# Designing a minibinder against a Hyphomicrobiales stress-response A/B barrel domain-containing protein

Target sequence: MIQHCVFLRFKAAVQEAEKQAIYAAIADLKDVVPGMLEVKAGANVSPEGLASGYNDGFIVTFEDEMVRDYYLKHPKHVEVGERIVGATDGGLAGILVFDLAH

Starting binder: NNSGGGDTEFERLMRARYIRELDELIRRLEEALEEDPDRRKYQFNLEELRVMRADSVEVQRRNQ

Backbone model:
């Protein structure tokens, strides 16, 4: 099982509606990616002051690494990825990815 | 039709990389299905990857 964790530093001008539209587009991939099990998305609610500006994000649960790799190559994911890069502060620098296998 | 007249060298290189990455994933899925032929999700993913690859190769041909 893979937890694909994506933490984001959105540009200051990005509105909540755009964040939710991005998360909806990620969740829609469940309809076309067999073995994509769950998407959880939202604000970082940690009180510790250790977010380093990564104040939003989402976690996708995959059955295994093969399903995660298929998801990453899907044209609809590529399109959403470009949308995310355009919305993050510093583009790729505003995206932190952590994949946990268990 | 031939509407891809705006492709840069970077875009052509990224498409070529994408096609190679699809080929690698297709190979991995084919190997996994040899080990467990009843993995319905892998069979679906493999069929769709082949379509994605064919589409990308067609775009590549149009922009050479």
């Amino acid at each position: 099982m893979i937890q694909h964790c994506v933490f984001l530093r959105f540009k200051a001008a990005v509105q909540e509606a755009e964040k939710q539209a991005i998360y909806a587009a990620i969740a829609d991939l469940k309809d076309v990616v067999p073995g994509m099990l769950e998407v959880k998305a939202g604000a970082n609610v940690s009180p510790e002051g250790l977010a380093s500006g990564y104040n939003d994000g989402f976690i996708v649960t995959f059955e295994d690494e093969m399903v995660r790799d298929y998801y990453l190559k899907h044209p609809k994911h590529v399109e959403v990825g470009e949308r995310i890069v355009g919305a993050t502060d510093g583009g790729l620098a505003g995206i932190l990815v952590f994949d946990l296998a268990h | 039709n031939n509407s891809g007249g705006g492709d840069t060298e970077f875009e052509r290189l990224m498409r070529a990389r994408y096609i190679r990455e699809l080929d690698e994933l297709i190979r991995r899925l084919e190997e996994a299905l040899e080990e467990d032929p009843d993995r319905r999700k892998y069979q679906f993913n493999l069929e769709e990857l082949r379509v994605m690859r064919a589409d990308s190769v067609e775009v590549q041909r149009r922009n050479q």

All structures here are predicted, and every binding change is a model's assessment of them, not a measurement.

## Leucine 22 to isoleucine, leucine 25 to alanine

This candidate is predicted to bind far more weakly than the starting design, which serves as the parent until a candidate improves on it. In the binder's first helix, Leu22 rests against target Lys73, and Leu25 against target Asp69 and Tyr70. Altered branching or lost bulk could spoil that fit, but no reliable pose emerges.

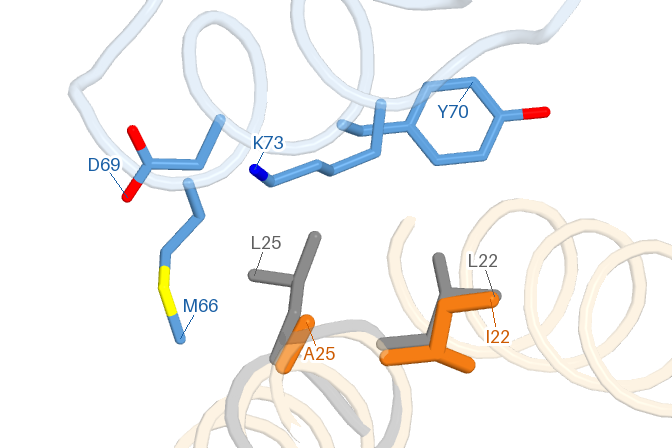
Leucine 22 to isoleucine and leucine 25 to alanine, overlaid on the parent's pose near target Asp69, Tyr70 and Lys73, with old side chains gray, new ones orange and target residues blue. Dashes in these pictures mark polar contacts in a single prediction; the text goes by what most predictions agree on, which may be fewer bonds.

## Glutamate 21 to aspartate, leucine 29 to lysine

Computed binding drops sharply. The parent's Glu21 forms a salt bridge with target Lys73, while its Leu29 touches target Met66. Aspartate shortens the reach and lysine brings charge to a hydrophobic contact. Either could explain why the candidate cannot be placed confidently.

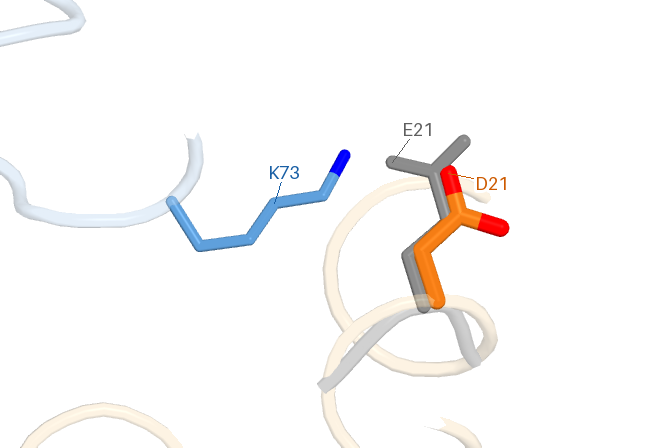
Glutamate 21 to aspartate, overlaid on the parent's pose beside target Lys73.

## Tyrosine 42 to histidine

This substitution is predicted to be very harmful, leaving no dependable pose. Tyr42, in the binder's second helix, hydrogen-bonds to target Asp64 and lies against both Asp64 and Met66. The shorter, more polar histidine probably cannot do both jobs.

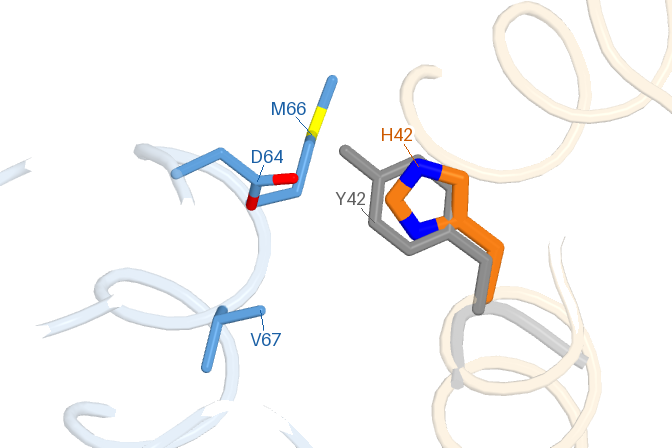
Tyrosine 42 to histidine, with target Asp64, Met66 and Val67.

## Leucine 49 to tryptophan

Predicted affinity is much lower. The binder's Leu49 sits against target Tyr70, where a bulky indole may not fit, though the new pose is too uncertain to confirm crowding.

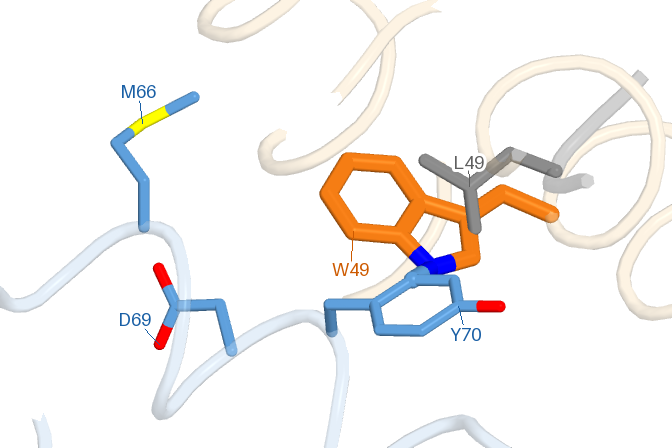
Leucine 49 to tryptophan, with target Met66, Asp69 and Tyr70.

## Leucine 25 to lysine

The candidate badly underperforms in silico and has no trustworthy pose. Although lysine could in principle pair with target Asp69, leucine's compact hydrophobic surface seems better suited to lying against Asp69 and Tyr70.

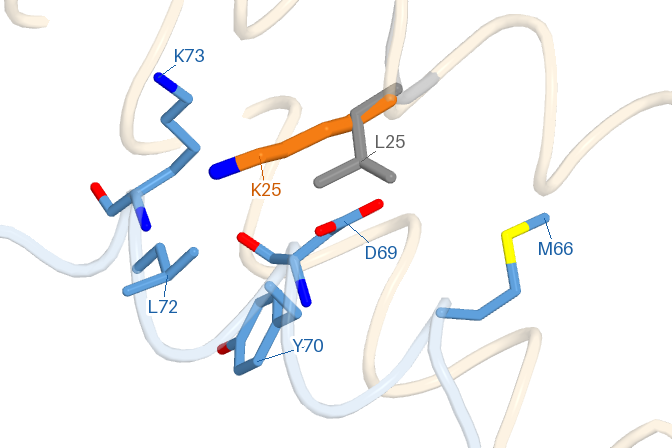
Leucine 25 to lysine, overlaid on the parent's pose near target Asp69 and Tyr70.

## Glutamate 48 to aspartate

Computed binding goes down. Glu48, in the binder's second helix, leans on target Tyr70. Aspartate keeps that contact and adds a hydrogen bond to Tyr70, so the contacts alone do not explain the loss.

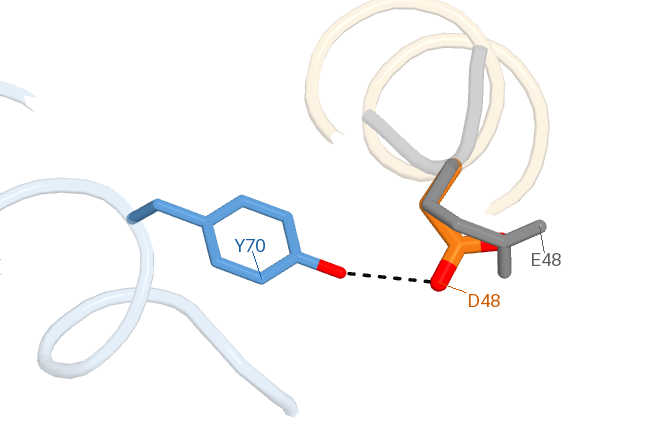
Glutamate 48 to aspartate, beside target Tyr70.

## Glutamate 48 to glutamine

This substitution is predicted to be harmless, with no clear gain, so the parent stays. Glutamine touches target Tyr70 as glutamate does. Alongside the aspartate result, this suggests that length matters more than charge here.

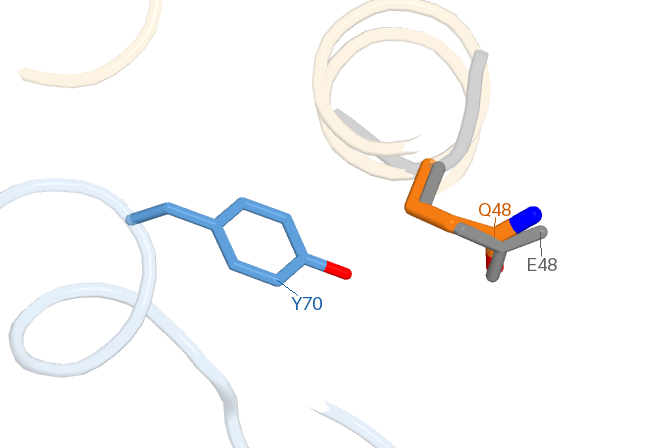
Glutamine replacing glutamate 48, beside target Tyr70.

## Arginine 28 to lysine, tyrosine 42 to isoleucine

Together these are predicted to weaken binding greatly, and the pose becomes unreliable. The parent's Arg28 touches target Met66 and forms a salt bridge with target Asp69. Lysine preserves the charge, whereas isoleucine removes both the ring and the hydroxyl that Tyr42 presents to target Met66 and Asp64.

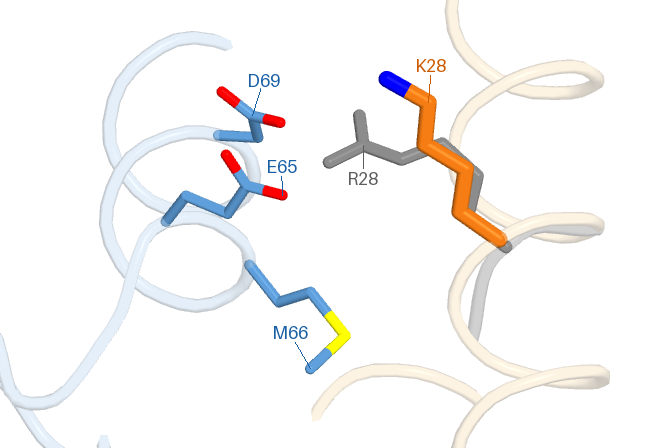
Arginine 28 to lysine, with target Glu65, Met66 and Asp69.

## Leucine 25 to asparagine, tyrosine 42 to glycine

Predicted affinity falls far below the parent's, with no credible pose. Asparagine makes the contact with target Asp69 and Tyr70 polar. Glycine removes the side chain facing target Asp64 and Met66 and may loosen the helix. Their effects cannot be separated.

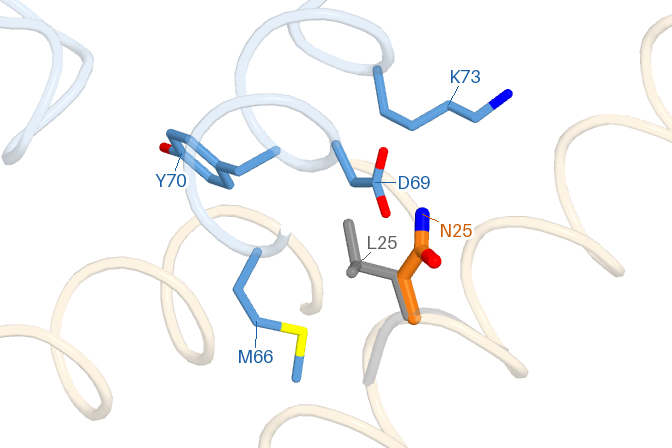
Leucine 25 to asparagine, overlaid on the parent's pose near target Asp69 and Tyr70.

## Leucine 25 to serine

On its own, this substitution is predicted to do severe harm. The placement is again uncertain, but small, polar serine presumably cannot cover target Asp69 and Tyr70 as leucine does.

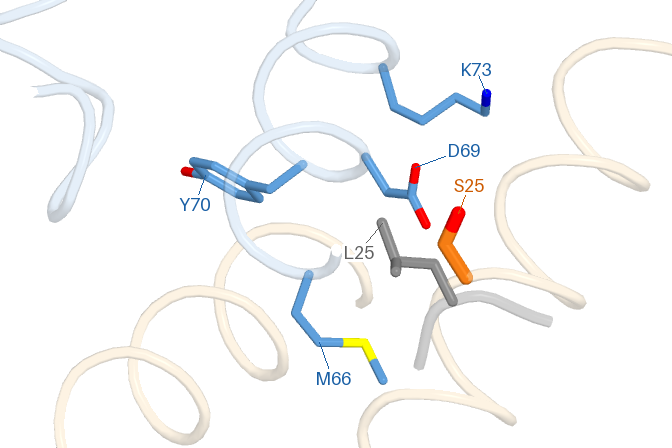
Leucine 25 to serine, with target Asp69, Tyr70 and Lys73.

## Arginine 28 to lysine

Computed binding is essentially unchanged, and the parent is retained. The binder's Lys28 still touches target Met66 but loses the salt bridge to Asp69. That bridge appears dispensable, which points to Ile42 as the likelier problem in the earlier pair.

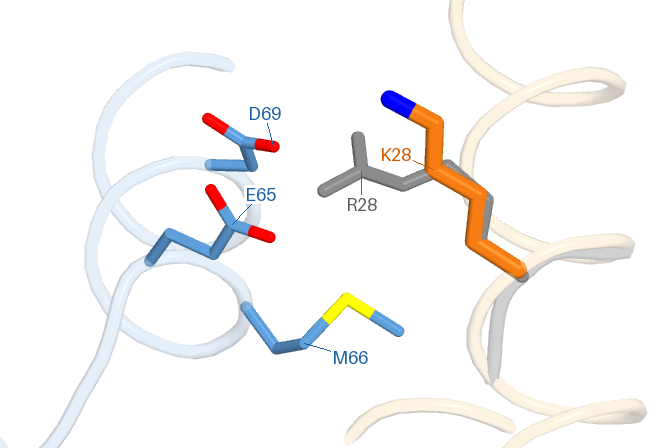
Lysine replacing arginine 28, near target Met66 and Asp69.

## Methionine 52 to tryptophan

This substitution is predicted to strengthen binding greatly, and the candidate becomes the parent. Met52, in the binder's second helix, contacts target Tyr70, His74 and Pro75. Tryptophan keeps all three and also reaches Lys73. Its broad, rigid indole probably covers these rings and the lysine's carbon chain more fully.

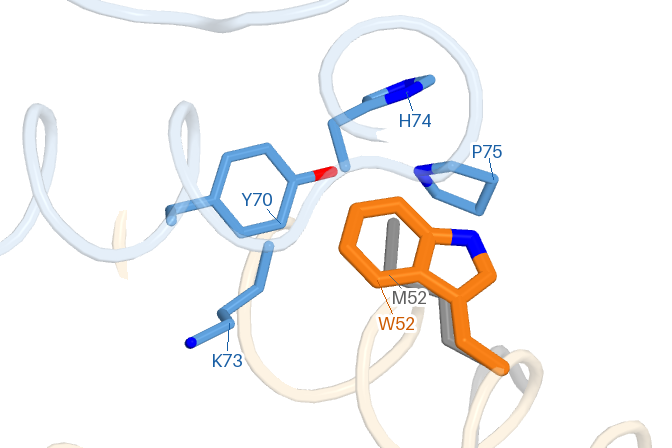
Methionine 52 to tryptophan, with target Tyr70, Lys73, His74 and Pro75.

## Leucine 25 to asparagine, leucine 29 to isoleucine

The candidate underperforms the Trp52 parent in silico. The binder's Asn25 trades leucine's packing on target Asp69 for a hydrogen bond to its backbone, and Ile29 only grazes target Met66. Binder Arg28 gains a salt bridge to target Glu65, but the new polar contacts apparently do not repay the lost packing.

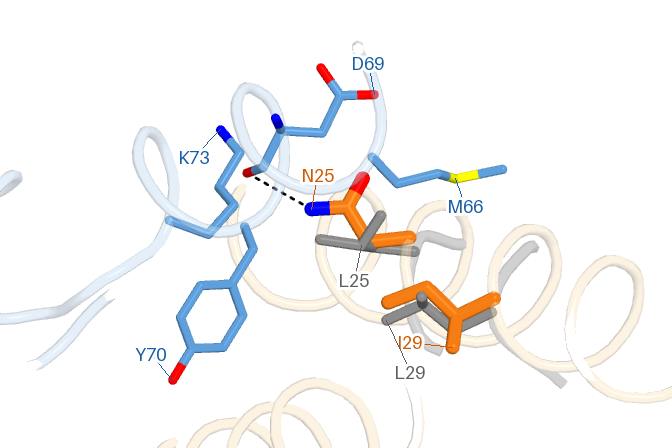
Leucine 25 to asparagine and leucine 29 to isoleucine, with target Met66, Asp69 and Tyr70.

## Tyrosine 18 to tryptophan, tryptophan 52 to glutamine

Computed binding goes down steeply. In the binder's first helix, Trp18 keeps tyrosine's contact with target Lys73 and reaches Val78, but loses the hydrogen bond to the Lys73 backbone. Gln52 bonds to that backbone instead, giving up all of tryptophan's packing. Binder Leu25 gains contact with Lys73, while binder Lys41 stops packing against target Pro34, Gly35 and Glu63. Losing Trp52 is a plausible cause, though not an isolated one.

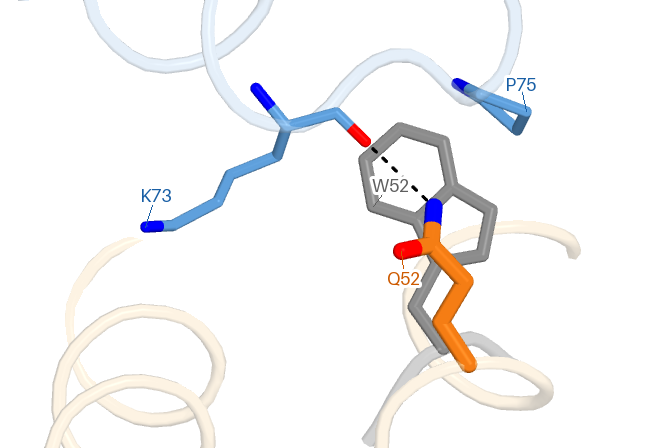
Tryptophan 52 to glutamine near target Lys73 and Pro75, with the parent overlaid on the new pose.

## Glutamate 21 to glutamine, leucine 22 to methionine

Predicted affinity is far lower, and the binder sits differently. Both positions leave target Lys73: Gln21 lies against target Asp64, Glu65 and Met66, hydrogen-bonding to Glu65, and Met22 meets target Met66. Losing the salt bridge to Lys73 may help release the helix, but either substitution could contribute.

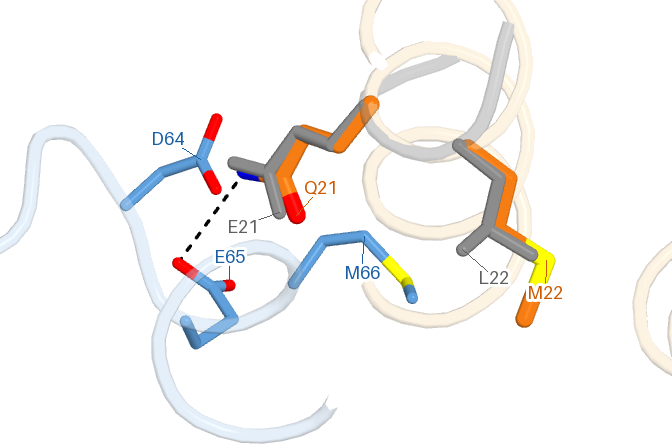
Glutamate 21 to glutamine and leucine 22 to methionine near target Asp64, Glu65 and Met66, with the parent overlaid on the new pose.

## Glutamate 35 to valine, asparagine 45 to phenylalanine

This candidate far outperforms the parent in silico and replaces it. The binder's Asn45 touches only target Tyr70, whereas Phe45 spans Pro34, Val67 and Tyr70, a hydrophobic patch suited to an aromatic ring. Binder Lys41 stops packing against target Glu63 but keeps their salt bridge. Binder position 35 makes no lasting target contact before or after, so Phe45 is the likelier contributor, although it is not tested alone.

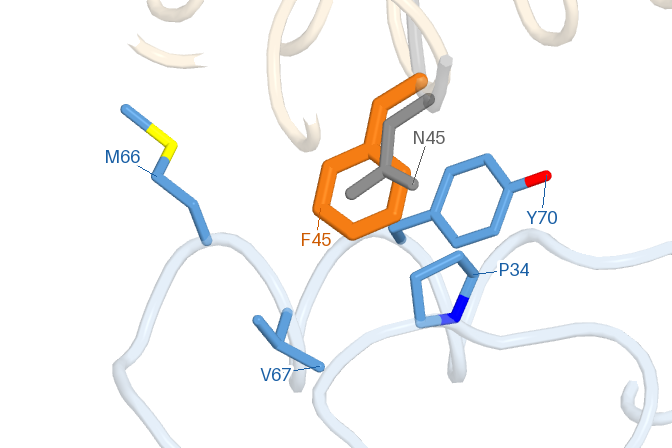
Asparagine 45 to phenylalanine, with target Pro34, Val67 and Tyr70.

## Glutamate 21 to tyrosine, lysine 41 to phenylalanine

The pair is predicted to weaken binding, so the parent stands. The binder's Tyr21 still touches target Lys73, and its Phe41 still touches target Pro34 and Gly35. The salt bridges to target Lys73 and Glu63 both disappear, however, and the rings gain no new partners, which may explain the decline.

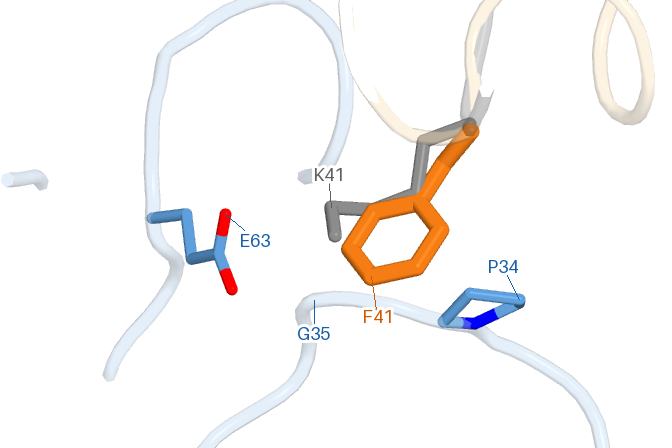
Lysine 41 to phenylalanine, with target Pro34, Gly35 and Glu63.

## The resulting design

The best design carries methionine 52 to tryptophan, glutamate 35 to valine and asparagine 45 to phenylalanine. Its interface is confidently modelled, and its predicted affinity is far higher than the starting design's.

Final binder: NNSGGGDTEFERLMRARYIRELDELIRRLEEALEVDPDRRKYQFFLEELRVWRADSVEVQRRNQ

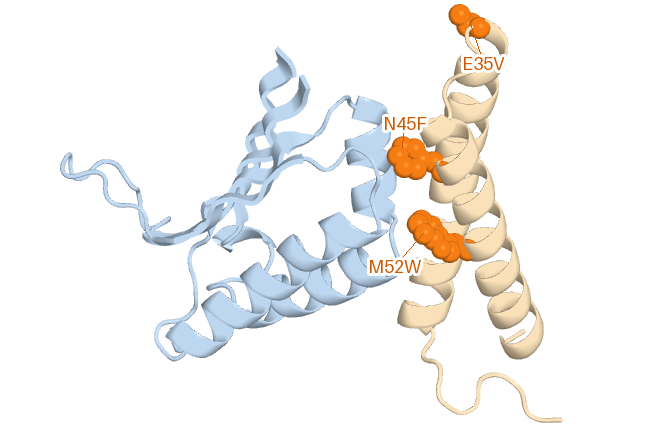
The whole final complex, with the target pale blue, the binder pale orange and the substituted side chains as orange spheres.

## What this target wants from a binder

The predictions favor hydrophobic coverage around target Tyr70. On the binder's second helix, that means tryptophan at 52 against target Tyr70, Lys73, His74 and Pro75, and probably phenylalanine at 45 against target Pro34, Val67 and Tyr70. Binder position 42 prefers tyrosine, facing target Asp64 and Met66. Position 49 prefers leucine to tryptophan, and 48 accepts glutamate or glutamine.

On the first helix, the predictions favor keeping Leu25 against target Asp69, and position 28 accepts arginine or lysine. Binder Tyr18, Glu21 and Leu22 around target Lys73, Leu29 against target Met66, and the second helix's Lys41 beside target Glu63 also look worth keeping, though each is changed only in pairs.

Avoid small, polar or charged residues at binder position 25, shortening at 48, and removing both salt bridges to target Lys73 and Glu63. A new hydrogen bond is no guarantee of progress: no candidate that gains one is predicted to bind better.